Nanobody design against Streptomyces EspC

A histidine, set in a helix among arginines, marked the site addressed on the excreted virulence factor EspC (type VII ESX diderm) of Streptomyces sp. Ag109_O5-10. All structures and effects on binding were computed, not measured.

Target sequence: MDMSSREIRMPLGEIVAVLQDLNEFVVSLDRLGSRQAAGTADEHTVVKFIADWDVARRLARARHVISVALDAQLSEEDNAEIDALCDQGHFYGTDGATSPSTDQSG

Starting nanobody: QVQLQESGGGLEQPGGSLRLSCATSGVTSGIDTVGWYRQAPGKQRELVATFDDFRPPFYADFVEGRFTISRDNAKNTVYLQMNGLRPEDTAVYYCHARAWLEGSIRARHYWGQGTQVTVSS

Here is the predicted structure of the unmutated complex.
């Protein structure tokens, strides 16, 4: 499949809703970064933002909208090719993994 | 692995009712969409109903308000309540789910083995 020439159609209302969510997150995260540099925010502030602004659910909706559009307009073979072209996801673990990785030789 | 198992099919009279169940099993942490499809002999599989967490349930036009899809997340079970059954509803009914596997950016499609619904005229 030629990725550069393929187009996916999505309802404008869904695009605008997703864009609004993304813009709010980008702007809010930028402001949180500035507050962290100024010493007026910490990791508890970020966790509270994620919970209070329903970030996880709003991101899940954005993924759903894109995924449904791809399913509706691309073959199973094309969708599998897209998945294969993406590196395996790098997912934050629940077992205390840090970013960047911590390492101790010895 | 995600597995879907339908039950609740059978033989009914016109106007009767059946409740189909679809139990999910295996290692599934995120189901995006669940639904019911049906396939009558010699016909293509067709959508009956779908349900996700973001929009009201969708029903095919032929359902005409007679069927209701629902989900019990505590039991990992999807239901299709079928009322006002007609001979035209005779088909194998399949449970369907869209879900993500770890490491994949696309949702995968899972199907049950089907449960027969027969409405005698």
């Amino acid at each position: 499949m030629d990725m550069s020439s393929r187009e996916i159609r999505m309802p404008l209302g869904e695009i605008v809703a997703v864009l609004q969510d993304l813009n709010e997150f980008v702007v809010s995260l930028d402001r949180l970064g500035s507050r962290q540099a100024a010493g007026t925010a910490d990791e508890h502030t970020v966790v509270k933002f994620i919970a209070d602004w329903d970030v996880a659910r709003r991101l899940a909706r954005a993924r759903h909208v894109i995924s449904v559009a791809l399913d509706a307009q691309l073959s199973e073979e094309d969708n599998a090719e897209i998945d294969a072209l993406c590196d395996q996801g790098h997912f934050y673990g629940t077992d205390g993994a840090t970013s960047p990785s911590t390492d101790q030789s010895g | 692995q995600v597995q879907l198992q339908e039950s609740g099919g059978g033989l009914e009279q016109p106007g009767g009712s059946l409740r189909l169940s679809c139990a999910t099993s295996g290692v599934t942490s995120g189901i995006d969409t669940v639904g019911w499809y049906r396939q009558a002999p010699g016909k293509q599989r067709e959508l009956v109903a779908t349900f996700d967490d973001f929009r009201p349930p969708f029903y095919a036009d032929f359902v005409e308000g007679r069927f209701t899809i629902s989900r019990d997340n505590a039991k990992n079970t999807v239901y299709l309540q079928m009322n006002g059954l007609r001979p035209e509803d005779t088909a194998v009914y399949y449970c369907h789910a869209r879900a993500w596997l770890e490491g994949s950016i696309r949702a995968r499609h899972y199907w049950g083995q089907g449960t027969q619904v027969t409405v005698s005229s």

Numbering ran sequentially along each chain, without an antibody scheme. Initially, binder Asp32 (CDR1), Asp52 and Phe54 (CDR2) surrounded target His64, while CDR3 reached from target Arg63 past Ser67 and Asp71 to Asp83 and Cys86. Every replacement was made in the binder and compared with the baseline, the best design up to that point.

1. The interaction made by the Asp32Ser, Arg106Met and Ala107Pro variant lost predicted strength against the baseline. Asp32 had hydrogen-bonded to target His64, and in CDR3 Arg106 had lain against target Asn79 and Asp83 while Ala107 grazed Ser67. The variant could not be placed reliably, so its contacts were unknown.

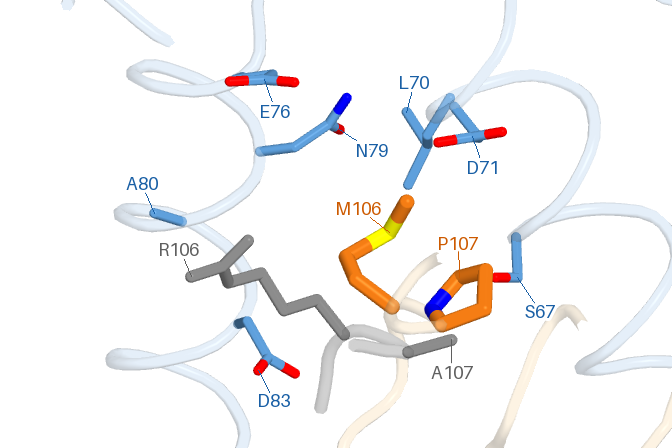
Arg106Met and Ala107Pro near target Ser67, Asn79 and Asp83, with old side chains gray, new ones orange and target residues blue. Here and below, any dashes link polar atoms that lie close in one sampled model; the description keeps to bonds found in a majority of the models.

2. Due to Asp53Trp, the modelled interaction was undermined. This CDR2 aspartate had only brushed target Arg57, yet the variant's position became uncertain. A bulky, neutral ring may have suited that basic neighbourhood less than a small acid.

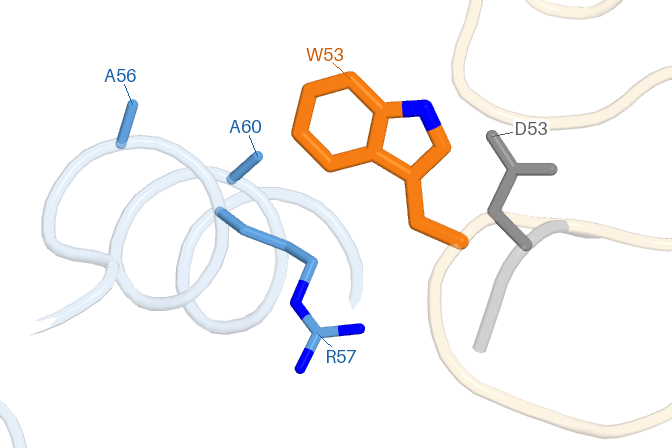
Asp53Trp beside target Ala56, Arg57 and Ala60.

3. The outcome of Arg55Tyr, Ser104Thr and Arg106Asp was a predicted loss of binding. Arg55 (CDR2) had skimmed target Glu14 and His64, and Ser104 (CDR3) had hydrogen-bonded to target Asp83. No dependable arrangement emerged. Asp106 might have been repelled by Asp83, but was not tested alone.

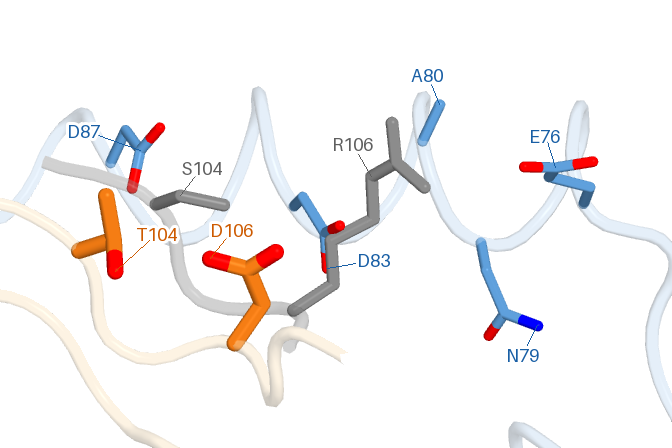
Arg106Asp and Ser104Thr near target Glu76, Asn79 and Asp83.

4. Summary for Pro57Thr: a predicted improvement, which became the baseline. Neither residue at this CDR2 position touched the target consistently. Elsewhere, binder Asp52 and Arg98 gained hydrogen bonds to target His64, and binder Ile105 reached target Ile82. Removing proline's backbone constraint perhaps let the loops settle.

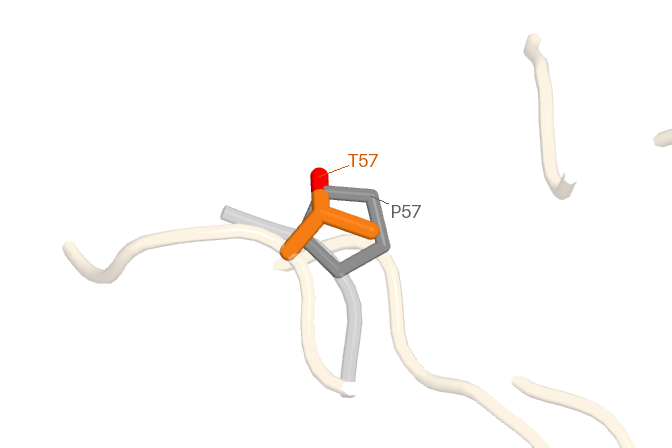
Pro57Thr, with no target residue close enough to draw.

5. Computed for Ser104His: much weaker binding. Serine had hydrogen-bonded to target Asp83, and the histidine variant had no trustworthy placement. The larger ring may have fitted poorly in the loop as it then stood.

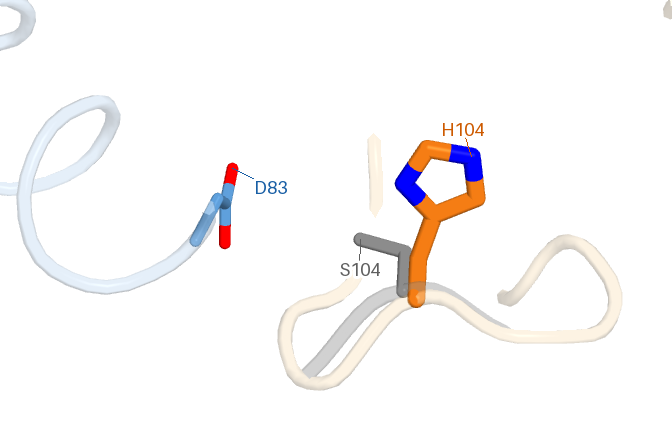
Ser104His beside target Asp83.

6. The Trp100Glu, Gly103Leu and Ile105Asn variant lost a great deal of predicted strength, and its docking was unresolved. In CDR3, Trp100 had covered target Arg63 and Ser67, Gly103 had grazed Phe91, and Ile105 had rested on Ile82, Asp83 and Cys86. Making two hydrophobic contact residues polar was a plausible cause.

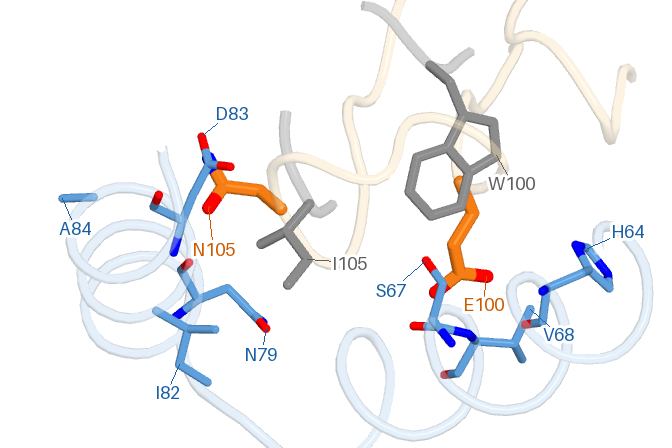
Trp100Glu and Ile105Asn, overlaid on the earlier design's pose, near target Ser67, Ile82 and Asp83.

7. With Asp52Asn, Arg55His and Arg106Gln, the modelled interaction was severely undermined. Asp52 had hydrogen-bonded to target His64, Arg55 had by then paired with target Glu14, and Arg106 had lain beside Asp83. Three charges were removed together and no convincing complex remained, so their contributions were inseparable.

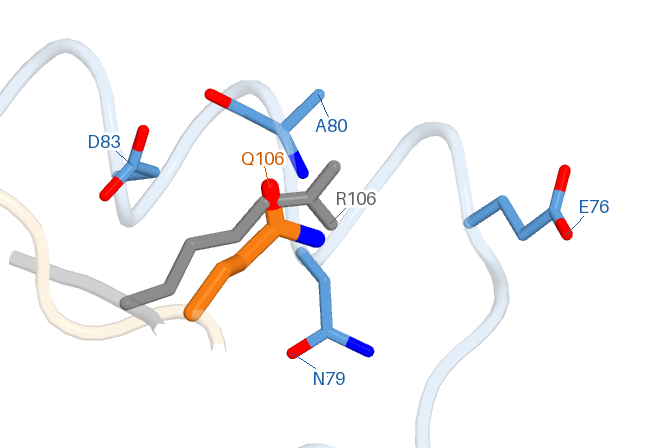
Arg106Gln near target Glu76, Asn79, Ala80 and Asp83.

8. The outcome of Arg55Val, Trp100Tyr and Arg108Thr was a large predicted loss of binding, with no clear placement. The arginines had formed salt bridges, Arg55 to target Glu14 and Arg108 (CDR3) to target Asp83. Neutral residues could not reproduce these, and tyrosine offered target Arg63 a smaller ring.

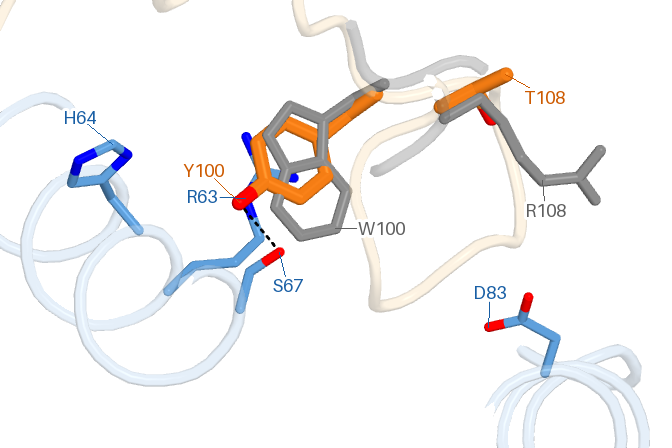
Trp100Tyr and Arg108Thr near target Arg63, Ser67 and Asp83.

9. Summary for Asp32Glu, Arg106Tyr and Ala107Ser: a major predicted setback. Glutamate kept the charge of the aspartate bonded to target His64 but lengthened its reach, while tyrosine removed a positive charge beside target Asp83. Either could have mattered, but the model was too uncertain to tell.

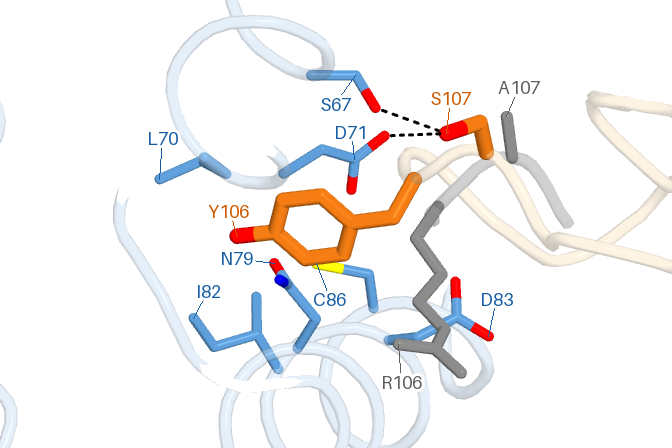
Arg106Tyr and Ala107Ser near target Ser67, Asn79 and Asp83.

10. Computed for Trp100Ser: far weaker binding. The variant had no well-defined position. Serine could hardly replace the broad ring lying over target Arg63 and Ser67, and this single change suggested that such coverage was important.

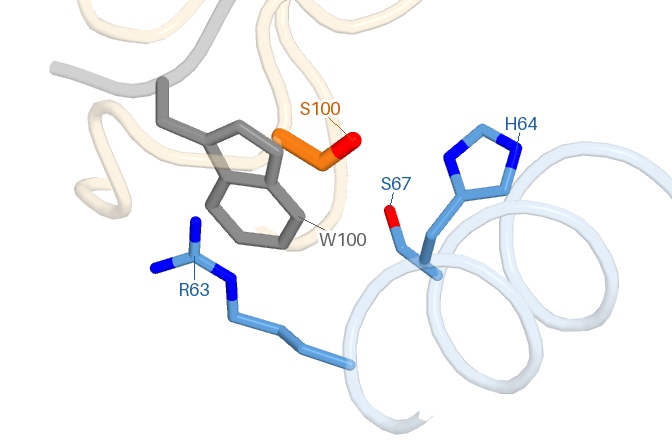
Trp100Ser, overlaid on the earlier design's pose, near target Arg63, His64 and Ser67.

11. The interaction made by the Asp32Ile variant fell far below the baseline in predicted strength, leaving the docking in doubt. Isoleucine's side chain could not form aspartate's hydrogen bond to target His64. Together with the serine and glutamate variants, this suggested a preference for a short acid.

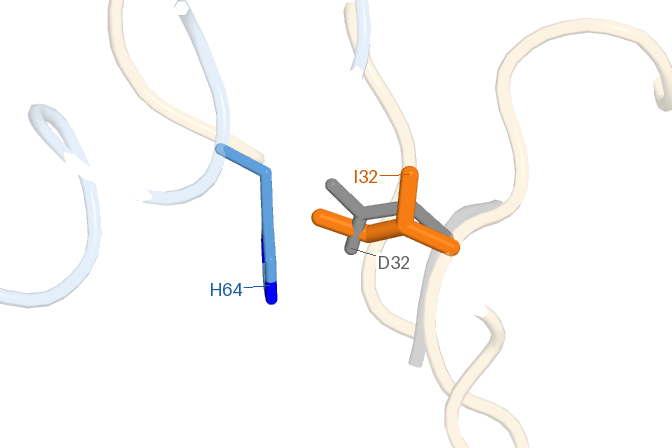
Asp32Ile beside target His64.

12. Due to Gly103Ala, Arg106Lys and Ala107Pro, the computed interaction was badly undermined, and no credible complex formed. Lysine kept the positive charge near target Asp83. The other two positions had hardly met the target, but both replacements restricted the backbone and may have distorted CDR3.

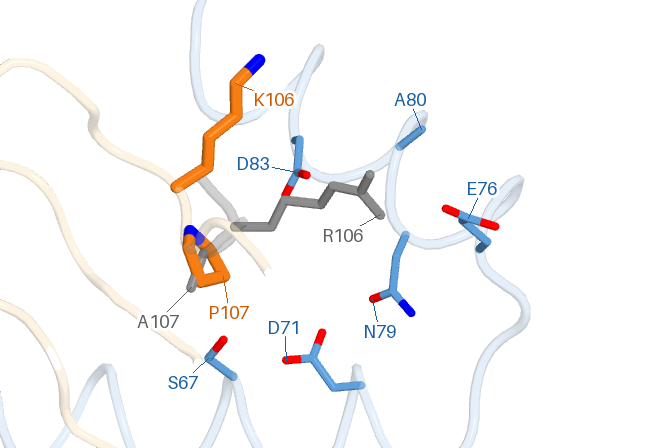
Arg106Lys and Ala107Pro near target Ser67, Glu76, Asn79 and Asp83.

13. The outcome of Ile105Val was a predicted loss of binding. Valine still met target Ile82, Asp83 and Cys86, but the backbone hydrogen bond to Asp83 disappeared. Binder Arg106 left target Ala80 and bonded to the Asn79 backbone. The shorter side chain apparently shifted the loop.

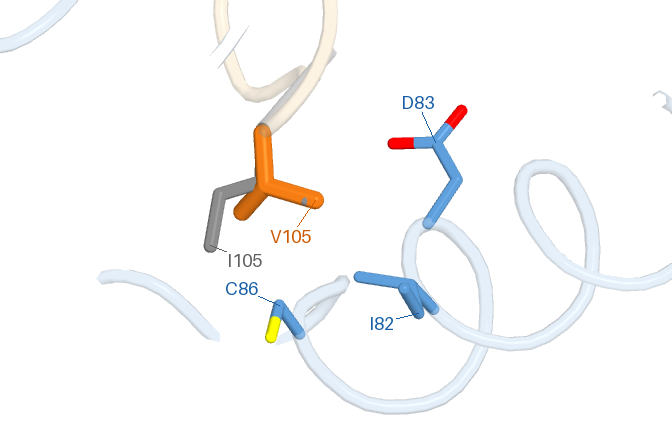
Ile105Val against target Ile82, Asp83 and Cys86.

14. Summary for Phe54Glu, Gly103Val and Ala107Glu: a severe predicted setback, without a reliable model of the complex. Phe54 had spanned target Arg57, Ala60, Arg61 and His64. Glutamate complemented the arginines' charge but lacked the flat, nonpolar face. The two CDR3 replacements may also have contributed.

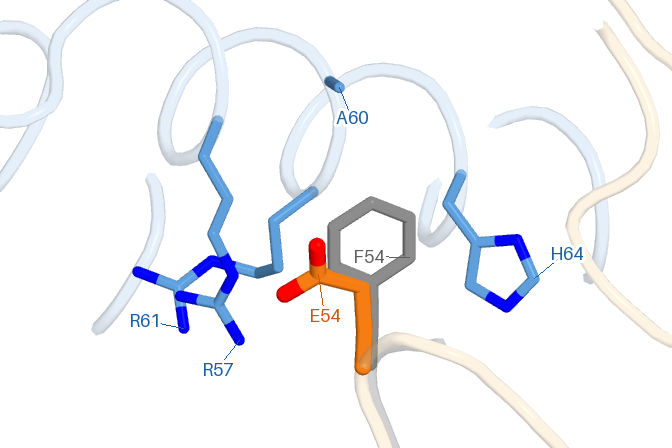
Phe54Glu, overlaid on the earlier design's pose, near target Arg57, Ala60, Arg61 and His64.

15. Computed for Phe58Lys, Ser104His and Arg108Phe: tighter binding, and all three were carried forward. His104 kept the hydrogen bond to target Asp83 and also pressed against it. Phe108 gave up the salt bridge there, binder Arg106 left target Ala80, and position 58 (CDR2) had no lasting contact before or after. Since Ser104His alone had fared very poorly, its effect apparently depended on one or both companions.

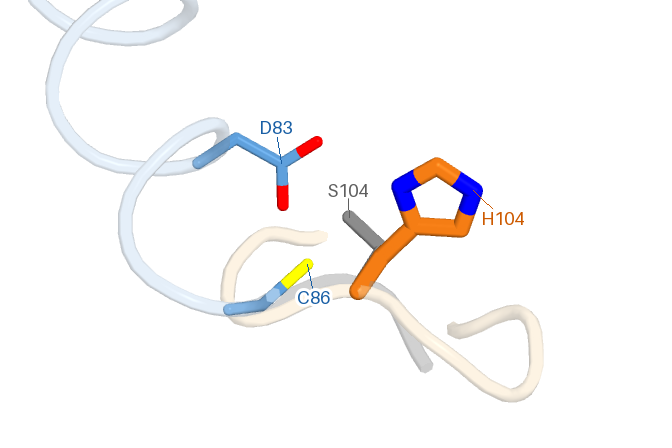
Ser104His beside target Asp83 and Cys86.

16. The Thr28Ile, Leu101Ala and His104Ser variant lost predicted strength against the baseline. Positions 28 (CDR1) and 101 (CDR3) made no persistent contact either way. Ser104 retained the hydrogen bond to target Asp83 but lost the ring's packing, a possible cause that was not isolated.

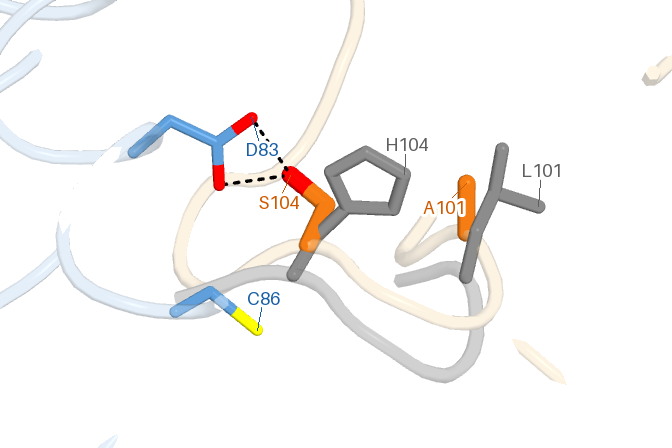
His104Ser and Leu101Ala, with target Asp83 and Cys86.

17. Due to Arg106Thr, the modelled interaction was weakened. In this baseline, arginine formed a salt bridge to target Glu76 and lay along Asn79 and Asp83. Threonine instead touched Ile82 and hydrogen-bonded to Asp83 through side chain and backbone. These bonds seemingly did not make up for the long, charged side chain.

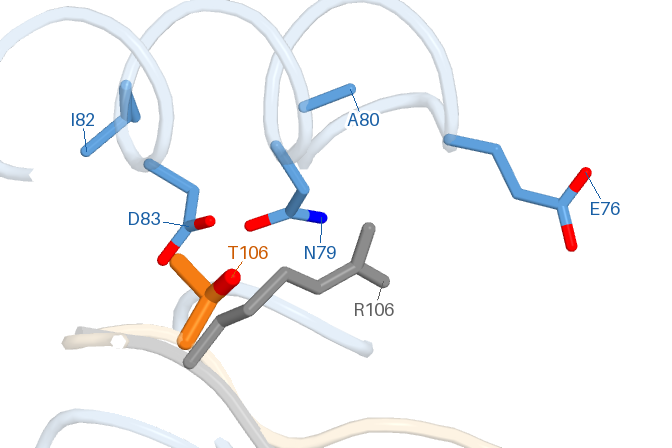
Arg106Thr among target Glu76, Asn79, Ile82 and Asp83.

18. The outcome of Asp32Ile, Phe54Pro and Ile105Leu was a steep predicted loss of binding, with no settled placement. The first two removed a hydrogen-bonding group and an aromatic ring from beside target His64, and leucine reshaped the side chain facing Ile82 and Cys86. Asp32Ile had already been very costly alone and might have sufficed.

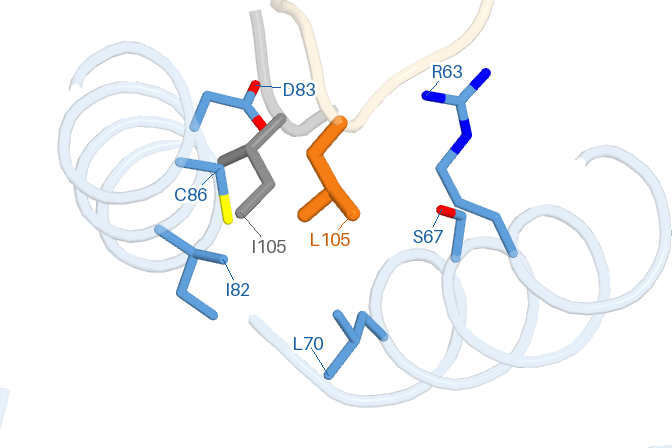
Ile105Leu near target Ile82, Asp83 and Cys86.

19. Summary for Thr28Ile, Gly30Glu and Thr33Ile: a predicted improvement, and all three CDR1 replacements were kept. Thr33 had only grazed target His64, whereas Ile33 rested against it. Positions 28 and 30 made no consistent contact. Extra nonpolar cover on the histidine was a plausible explanation, although Ile33 was not tested alone.

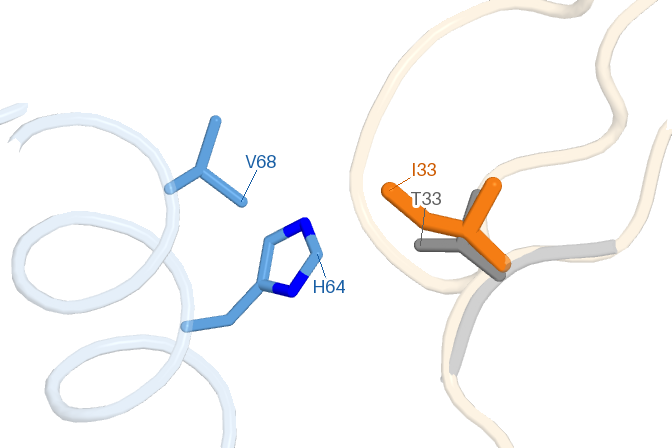
Thr33Ile beside target His64 and Val68.

Variant 19 was the best design, with far better predicted binding than the start and a moderately confident interface. It carried Thr28Ile, Gly30Glu, Thr33Ile, Pro57Thr, Phe58Lys, Ser104His and Arg108Phe.

Final nanobody: QVQLQESGGGLEQPGGSLRLSCATSGVISEIDIVGWYRQAPGKQRELVATFDDFRPTKYADFVEGRFTISRDNAKNTVYLQMNGLRPEDTAVYYCHARAWLEGHIRAFHYWGQGTQVTVSS

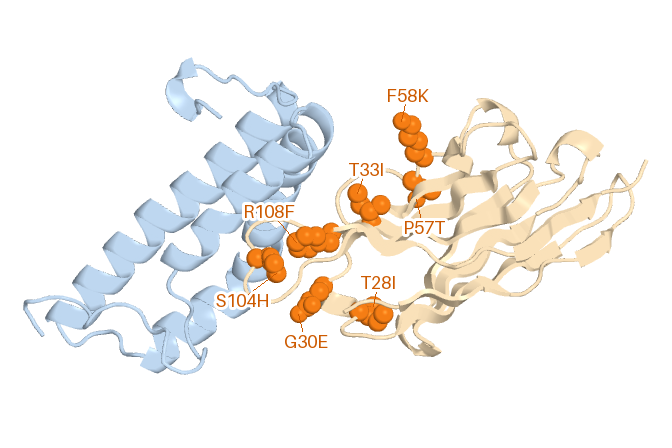
The final complex, with the target pale blue, the binder pale orange and side chains that differ from the start as orange spheres.

Around target His64, the predictions favored short acids at binder positions 32 and 52 and nonpolar packing from Ile33 and Phe54. They also favored a broad ring, Trp100, over target Arg63 and Ser67, and a small acid at binder position 53 near target Arg57. Toward target Asp83, they favored isoleucine at 105, long arginine at 106 reaching Glu76, and histidine at 104 only alongside its companion replacements. Binder Arg55 paired with target Glu14, and binder Arg98 and His109 held target Asp71, though none was tested singly.

The predictions argued against shortening binder Trp100, Ile105 or Arg106, and against large or hydrophobic substitutes for Asp32 or Asp53. Changes at binder Gly103 and Ala107 appeared only in losing combinations and warranted caution. Positions outside the interface remained worth exploring, since Pro57Thr improved predicted binding without a steady contact of its own.